User: The target is a Beta-Ig-H3/fasciclin protein from Streptomyces, possibly a single domain of it, and the binder is a nanobody.

Target sequence: MLTLARLARLGLAVGAAAVLAAGLSTSAQAATGALRYFSISGQEFRITNPSDNVCINLQVRPDLIANQTDKTMSVYSGADCTAFVLNLEPGRSVAHIGGPRSVRFIG

Starting nanobody: QLQLVESGGGLVQAGGSMRLSCAASGSISGYIMGWHRQAPGKQRELVAAIPGTSTIYDDSVKGRFTISRDNTKNTVYLQMNSLKVEDTAVYYCARFSGRGGYPDYWGQGTQVTVSS

What is the site like?

Model: It spans strands and adjoining loops, mixing the target's hydrophobic Phe38 and Leu64 with its polar Asp63, Arg92 and His96. The nanobody's CDR2 covers the hydrophobic patch, while CDR3 lies against that histidine. Every structure and binding outcome here is predicted, and none is measured. Numbering is sequential along each chain, not an antibody scheme, and residues are the binder's unless marked as the target's.

User: In CDR2, Pro51 rests on target Phe38, Gly42 and Leu64, Ser54 on target Phe38, and Thr55 grazes target Arg36. Is complex formation favoured or disfavoured by Pro51Ile, Ser54Glu and Thr55Asp?

Model: Strongly disfavoured in the prediction, so the start remains the incumbent, the best design so far and the base for each variant. No reliable pose emerges. Added bulk and acidity may suit this hydrophobic patch poorly.

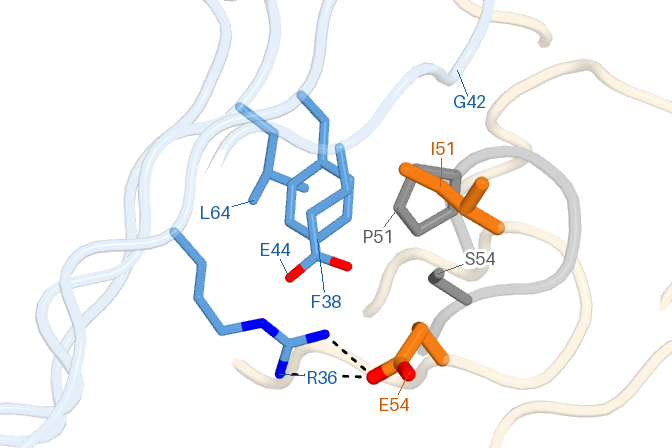
Pro51Ile and Ser54Glu near target Phe38, Glu44 and Leu64, with old side chains gray, new ones orange and target residues blue. In every panel, a dashed line is a polar contact in that particular model; the description keeps to bonds found in a majority of the models.

User: Pro103 in CDR3 leans on target His96. Does Pro103Ser undermine what the incumbent does well?

Model: Yes, it undermines predicted binding. The nanobody sits differently, with Ser103 hydrogen-bonding to the backbone of target Ser93. In this design, proline may help hold the loop in place.

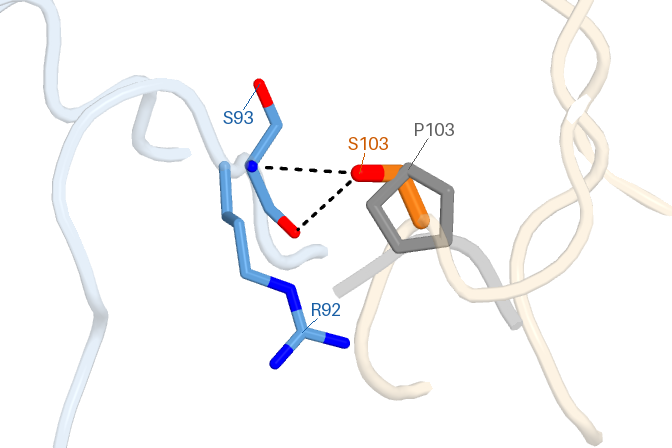
Pro103Ser near target Arg92 and Ser93, with the old binder laid onto the new pose.

User: Tyr102 also contacts target His96. Does Tyr102Glu weaken the modelled interaction?

Model: Yes, it is predicted to weaken, and the placement becomes uncertain. Glutamate probably cannot replace the ring's broad packing surface.

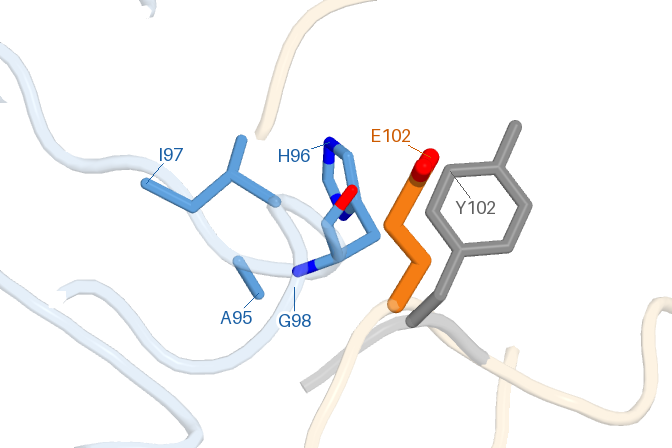
Tyr102Glu overlaid on the earlier pose, near target His96 and Ile97.

User: Gly30 in CDR1 brushes target Ile40 and Ser41, Ile56 packs against target Arg36, Phe38, Leu64 and Ala66, and Gly98's backbone hydrogen-bonds to target Asp63. Do Gly30Ser, Ile56Val and Gly98Arg enhance predicted affinity?

Model: No, it is diminished. In an altered pose, Val56 meets target Phe38 and Gly42, while Ser30 and Arg98 hold no lasting contact. Reduced packing or the lost hydrogen bond could contribute.

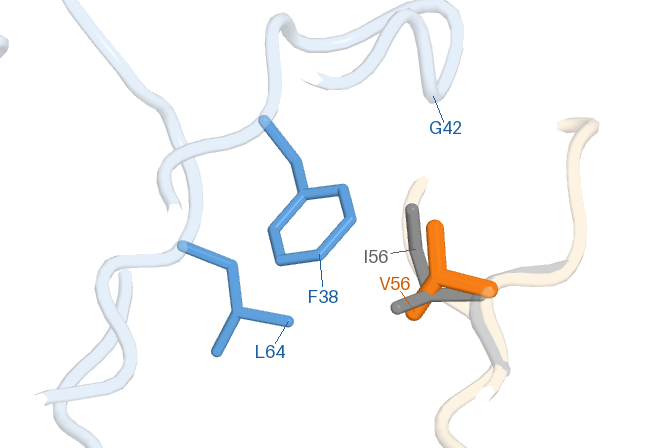
Ile56Val near target Phe38, Gly42 and Leu64, in the new pose.

User: Pro51 sits on the hydrophobic patch, and Gly100 skims target Gly98. What's the likely effect of Pro51Met with Gly100Asn?

Model: A predicted loss in binding. The nanobody shifts, Met51 keeps only target Leu64, and Asn100 grazes target Leu86 and Ile97. Position 51 may prefer a compact residue, though neither change is isolated.

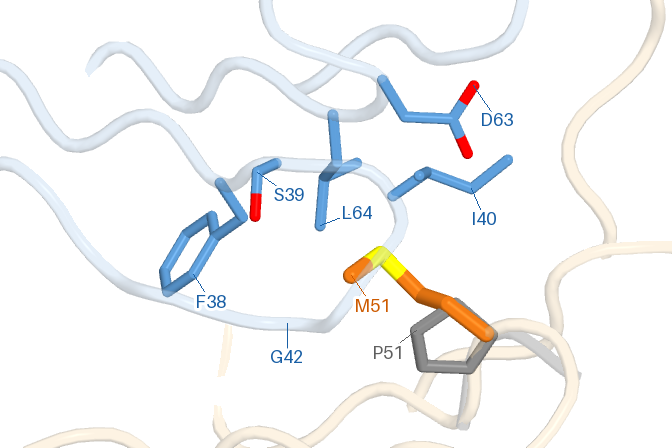
Pro51Met near target Phe38 and Leu64, in the new pose.

User: Gly101 shares a backbone hydrogen bond with target His96. Is complex formation favoured or disfavoured by Gly101Leu?

Model: Disfavoured, as computed. Leucine packs against target His96 and Ile97, but the hydrogen bond disappears. Glycine's flexibility may allow a backbone shape worth more than the added packing.

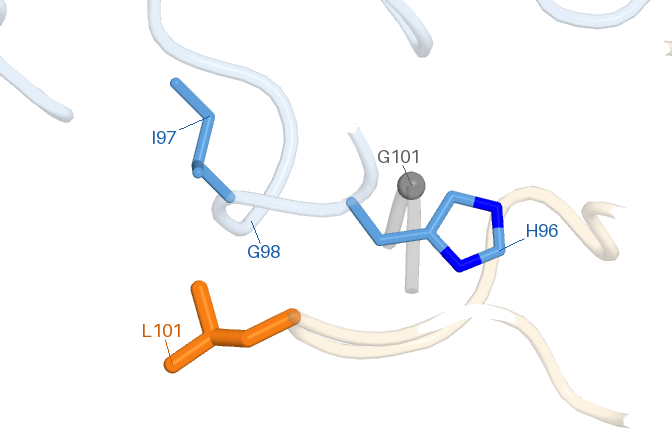
Gly101Leu near target His96 and Ile97, in the new pose.

User: Phe96 in CDR3 presses on target Asp63, Leu64 and Ala95. Does Phe96Ser undermine what the incumbent does well?

Model: No, it builds on it with a large predicted gain, and this variant becomes the incumbent. Ser96 only brushes target Ile40, Asp63 and His96, while Ile32 in CDR1 now reaches target Asp63. The ring probably crowded that acidic residue, and a small polar side chain lets the surfaces settle together.

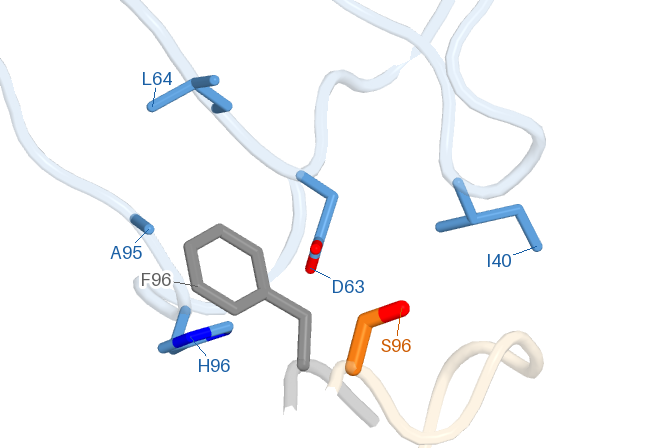
Phe96Ser near target Asp63, Leu64 and His96.

User: Ile56 still lies against target Arg36, Phe38, Leu64 and Ala66. Does Ile56Asn weaken the modelled interaction?

Model: Yes, it is predicted to weaken greatly, with no convincing pose. Asparagine is similar in size but polar, and burying its amide here likely sheds water without gaining compensating hydrogen bonds.

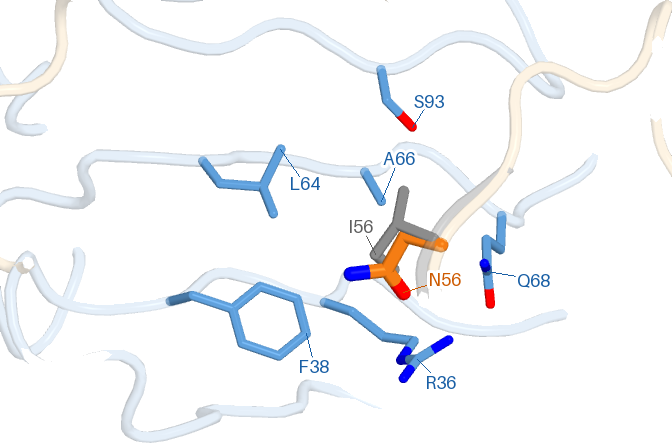
Ile56Asn overlaid on the earlier pose, near target Phe38, Leu64 and Ala66.

User: Ser96 lightly touches target Ile40, Asp63 and His96, while Asp104 sits near that aspartate and hydrogen-bonds to that histidine. Does the Ser96Asp, Asp104Glu variant show enhanced predicted affinity?

Model: No, it is sharply diminished, and the pose is unresolved. Another carboxylate near target Asp63 plausibly adds repulsion, although the longer acid at 104 could also matter.

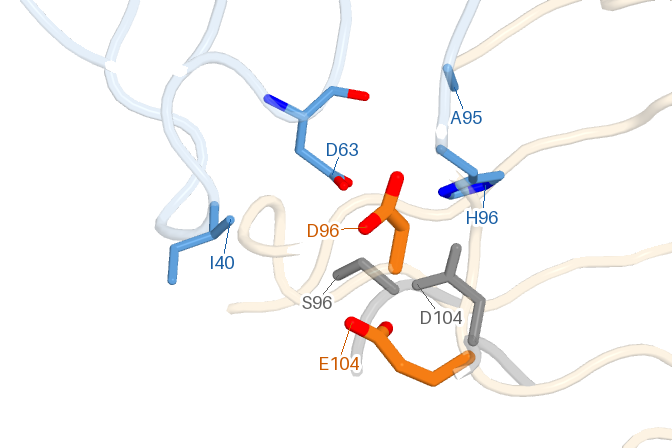
Ser96Asp and Asp104Glu overlaid on the earlier pose, near target Asp63 and His96.

User: Ala49 contacts target Leu64, Pro51 contacts target Phe38 and Leu64, and Tyr57 grazes target Gly91. What's the likely effect of Ala49Glu, Pro51Phe and Tyr57Asn?

Model: A large predicted loss, without a dependable pose. A charge and a bulky ring may not fit where small CDR2 residues approach the hydrophobic patch.

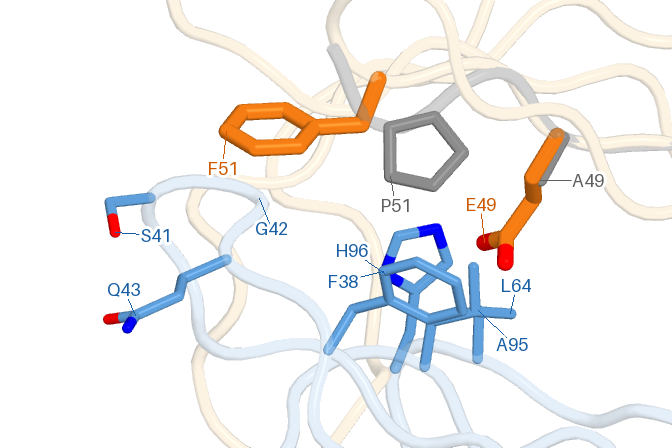
Pro51Phe and Ala49Glu overlaid on the earlier pose, near target Phe38 and Leu64.

User: Asp58 forms a salt bridge with target Arg92, and Ser96 skims target Asp63. Is complex formation favoured or disfavoured by Asp58Phe with Ser96Lys?

Model: Heavily disfavoured in the prediction, with no trustworthy placement. Phenylalanine cannot keep the salt bridge, and lysine may be too long for position 96 despite the nearby opposite charge.

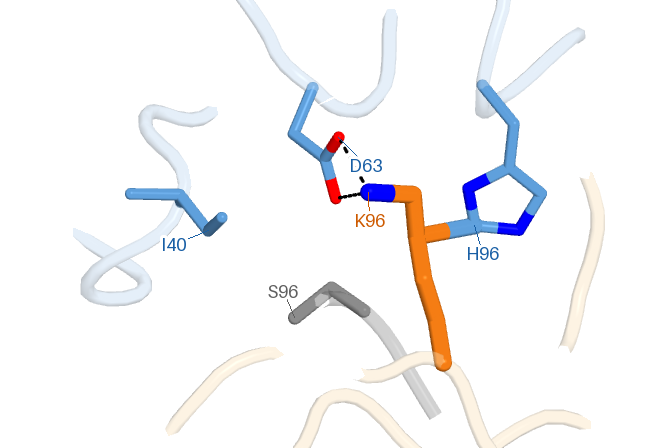
Ser96Lys near target Ile40, Asp63 and His96.

User: Gly30 brushes target Ile40 and Ser41, Ile32 meets target Gly42, Asp63 and Leu64, and Ile56 covers the hydrophobic patch. Do Gly30Ser, Ile32Leu and Ile56Leu undermine the incumbent?

Model: Yes, predicted binding suffers badly, although Ser96 gains a hydrogen bond to target Asp63. Ser30 grazes target Ser41, Leu32 retains only target Leu64, and Leu56 loses target Arg36. Leucine branches farther from the backbone than isoleucine, so shape may matter alongside hydrophobicity.

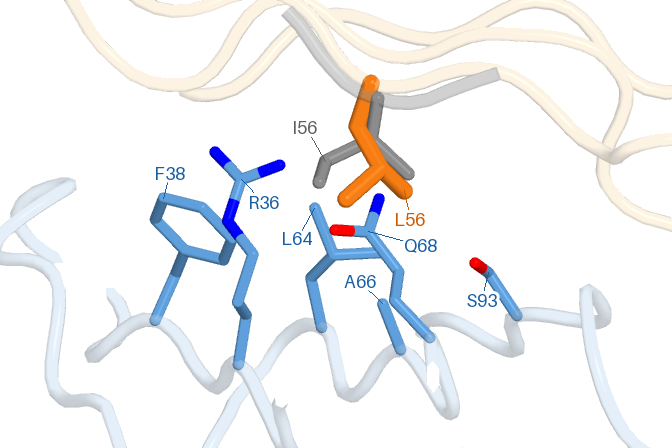
Ile56Leu near target Arg36, Phe38 and Leu64.

User: Tyr57 skims target Gly91, Asp58 pairs with target Arg92, and Asp104 bonds to target His96. Do Tyr57Asp, Asp58Gly and Asp104Asn weaken the modelled interaction?

Model: Yes, the predicted weakening is large. Positions 57 and 58 disengage, and Ser54 leaves target Phe38 and Glu44. Asn104, Ile32 and framework His36 hydrogen-bond to target His96, which apparently cannot offset the loosened CDR2.

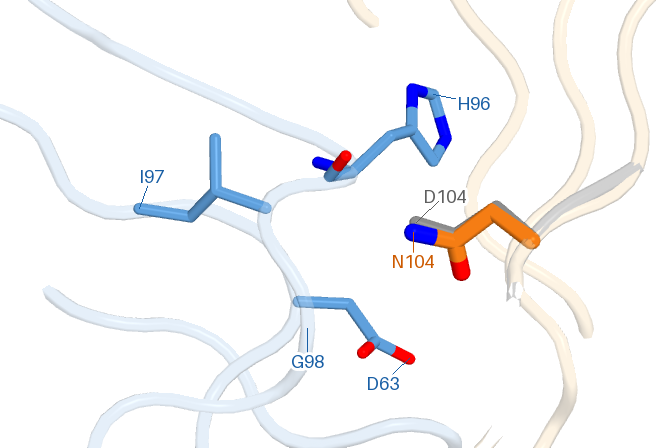
Asp104Asn near target Asp63 and His96, in the new pose.

User: In the incumbent, neither Met33 in CDR1 nor Pro103 touches the target consistently. Does the Met33Val, Pro103Ser variant show enhanced predicted affinity?

Model: Yes, enhanced, and it becomes the incumbent. Neither new residue makes lasting contact. Ile32 gains target Ile40, while Ala49 and Pro51 lose target Leu64, which does not explain the gain. Pro103Ser alone was unfavourable earlier, so either its context matters or Val33 outweighs it.

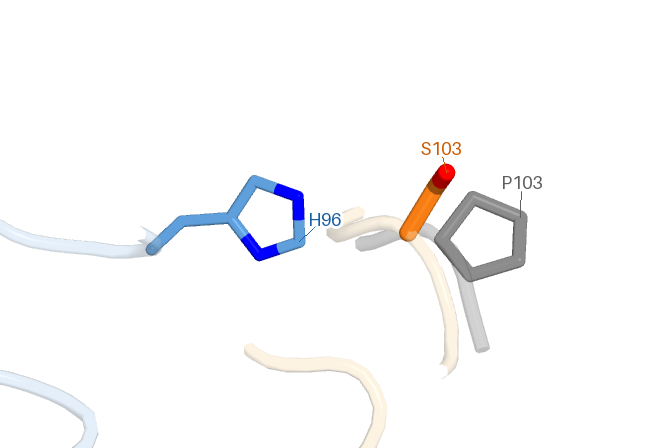
Pro103Ser near target His96.

User: Pro51 rests on target Phe38, Arg99 grazes target Ile40, and Asp104 bonds to target His96 close to target Asp63. What's the likely effect of Pro51Ala, Arg99Glu and Asp104Ala?

Model: A predicted gain in binding, making this the incumbent. Ala51 and Glu99 keep the old contacts, and Ala104 packs against target His96 without the hydrogen bond. Ile32 and Ala49 gain target Leu64, and Tyr102 takes over target Ile40 from Ile32. Relieving repulsion with target Asp63 is a plausible reason, but the changes come together.

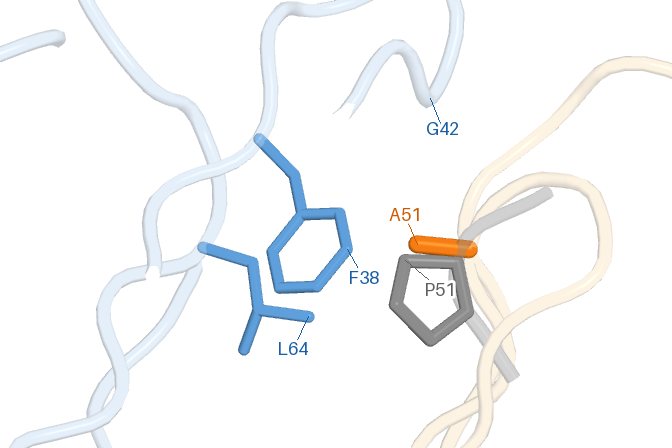
Pro51Ala near target Phe38, Gly42 and Leu64.

User: Ile56 contacts target Phe38, Leu64 and Ala66, and Ser96 brushes target Asp63 and His96. Tyr102 now nestles among target Ile40, Arg61, Pro62, Asp63, Gly98 and Gly99. Is complex formation favoured or disfavoured by Ile56Val, Ser96Phe and Tyr102Glu?

Model: Strongly disfavoured, as modelled. Val56 loses target Ala66, Phe96 meets target Ala95 and His96, and Glu102 disengages. Ile32 leaves target Asp63, though Thr55 gains a backbone hydrogen bond to target Arg36. Lost tyrosine packing and renewed crowding at 96 may both contribute.

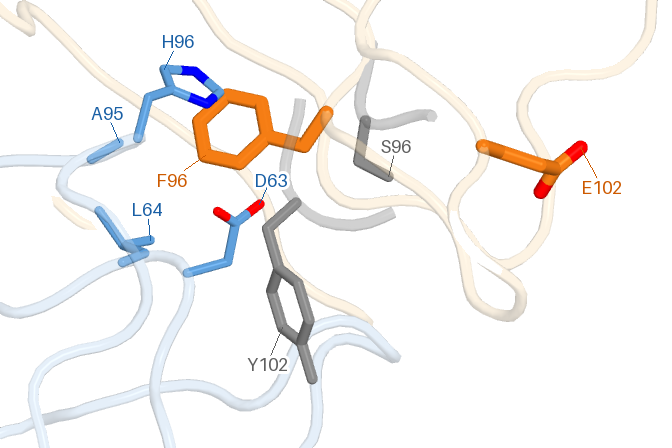
Tyr102Glu and Ser96Phe near target Asp63, Ala95 and His96, in the new pose.

User: Ile32 lies against target Gly42, Asp63 and Leu64, and Asp58 pairs with target Arg92. Do Ile32Tyr and Asp58His undermine what the incumbent does well?

Model: Yes, they severely undermine predicted binding, leaving no credible pose. Tyrosine may overfill its space, and histidine lacks the negative charge for the salt bridge.

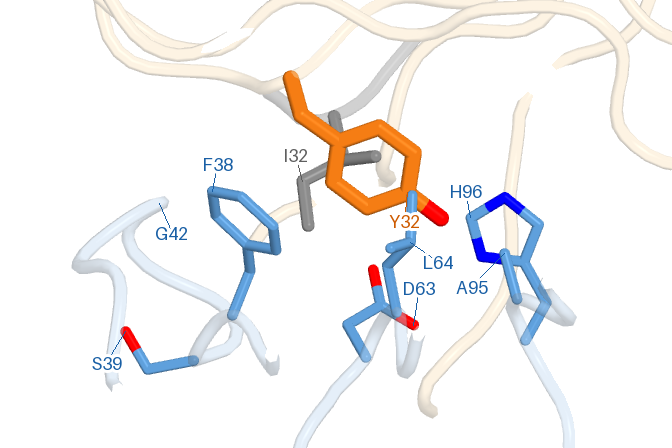
Ile32Tyr near target Gly42, Asp63 and Leu64.

User: Ala51 contacts target Phe38, Glu99 skims target Ile40, and Ser103 brushes target Asp63 and His96. Do Ala51Pro, Glu99Ser and Ser103Pro weaken the modelled interaction?

Model: No, it is essentially unaffected in the prediction, and the incumbent stays. Pro51 and Ser99 keep the same contacts, while Pro103 has no stable partner. Ala49 loses target Leu64, and Tyr102 loses target Ile40 and Arg61. This tolerance hints that the earlier gains owe more to Val33, and to Ala104 or removing Arg99.

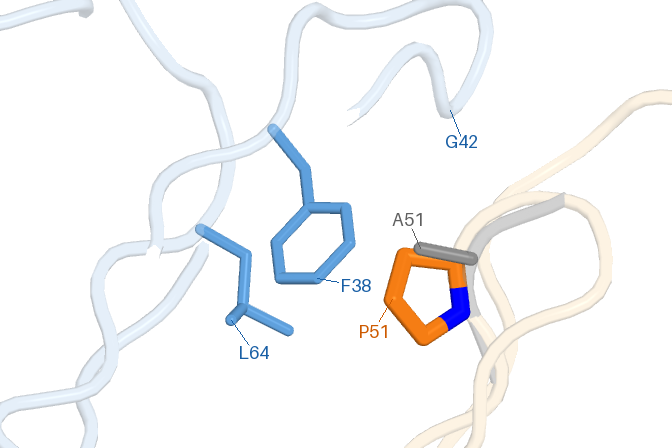
Ala51Pro near target Phe38, Gly42 and Leu64.

User: Ile56 sits on target Phe38, Leu64 and Ala66. Does the Ile56His variant show enhanced predicted affinity?

Model: No, it is greatly diminished. His56 keeps target Leu64 and hydrogen-bonds to target Ser93, but leaves target Phe38 and Ala66. Framework Leu46 gains packing, while Ala49 loses target Leu64 and Ser54 loses its bond to target Glu44. As with asparagine, a polar side chain seems a poor match for this patch.

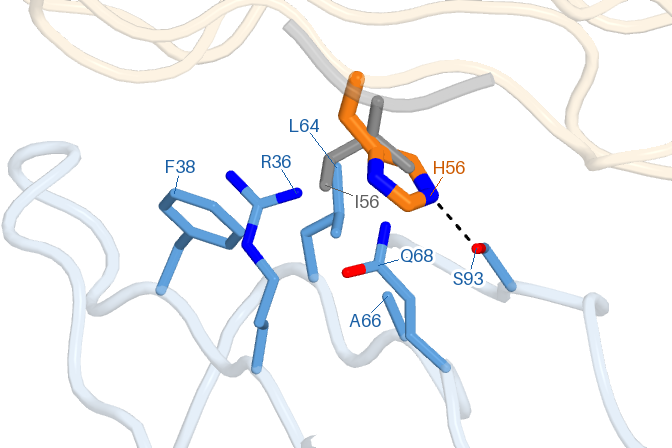
Ile56His near target Phe38, Leu64 and Ser93.

User: Which design ranks best overall?

Model: The incumbent carrying Met33Val, Pro51Ala, Phe96Ser, Arg99Glu, Pro103Ser and Asp104Ala. It is predicted to bind far better than the start, with a confidently modelled interface.

Its sequence: QLQLVESGGGLVQAGGSMRLSCAASGSISGYIVGWHRQAPGKQRELVAAIAGTSTIYDDSVKGRFTISRDNTKNTVYLQMNSLKVEDTAVYYCARSSGEGGYSAYWGQGTQVTVSS

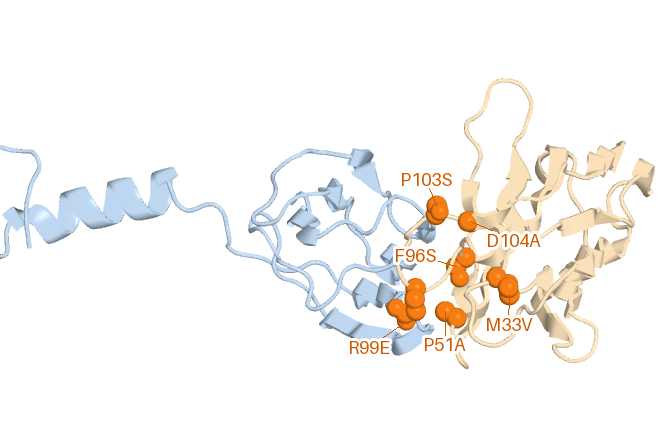
The whole final complex, with the target pale blue, the binder pale orange and side chains that differ from the start as orange spheres.

User: What does this target want from a binder?

Model: The predictions favour isoleucine at 56 on target Phe38, Leu64 and Ala66, with compact neighbours at 49 and 51. They also favour Ile32 against target Gly42, Asp63 and Leu64, and the aromatic Tyr102 among the target's loops. Near target Asp63, they prefer a small, uncharged residue at 96, with serine giving the clearest single gain, and probably at 104 too.

Target Arg92 pairs with the acidic Asp58 and framework Glu45. Every variant replacing Asp58 or Ile32 fares much worse, though always alongside other changes. Framework Leu46, Asp59 and Trp106 contact target Ser93, Gly91 and His96 respectively, but their preferences are untested.

The predictions argue against polar residues at 56, bulk or charge at 96, leucine at 101 and glutamate at 102, and less directly against large side chains at 32, 49 and 51. They favour preserving the overall fit, since a new hydrogen bond or contact often fails to repay what it displaces.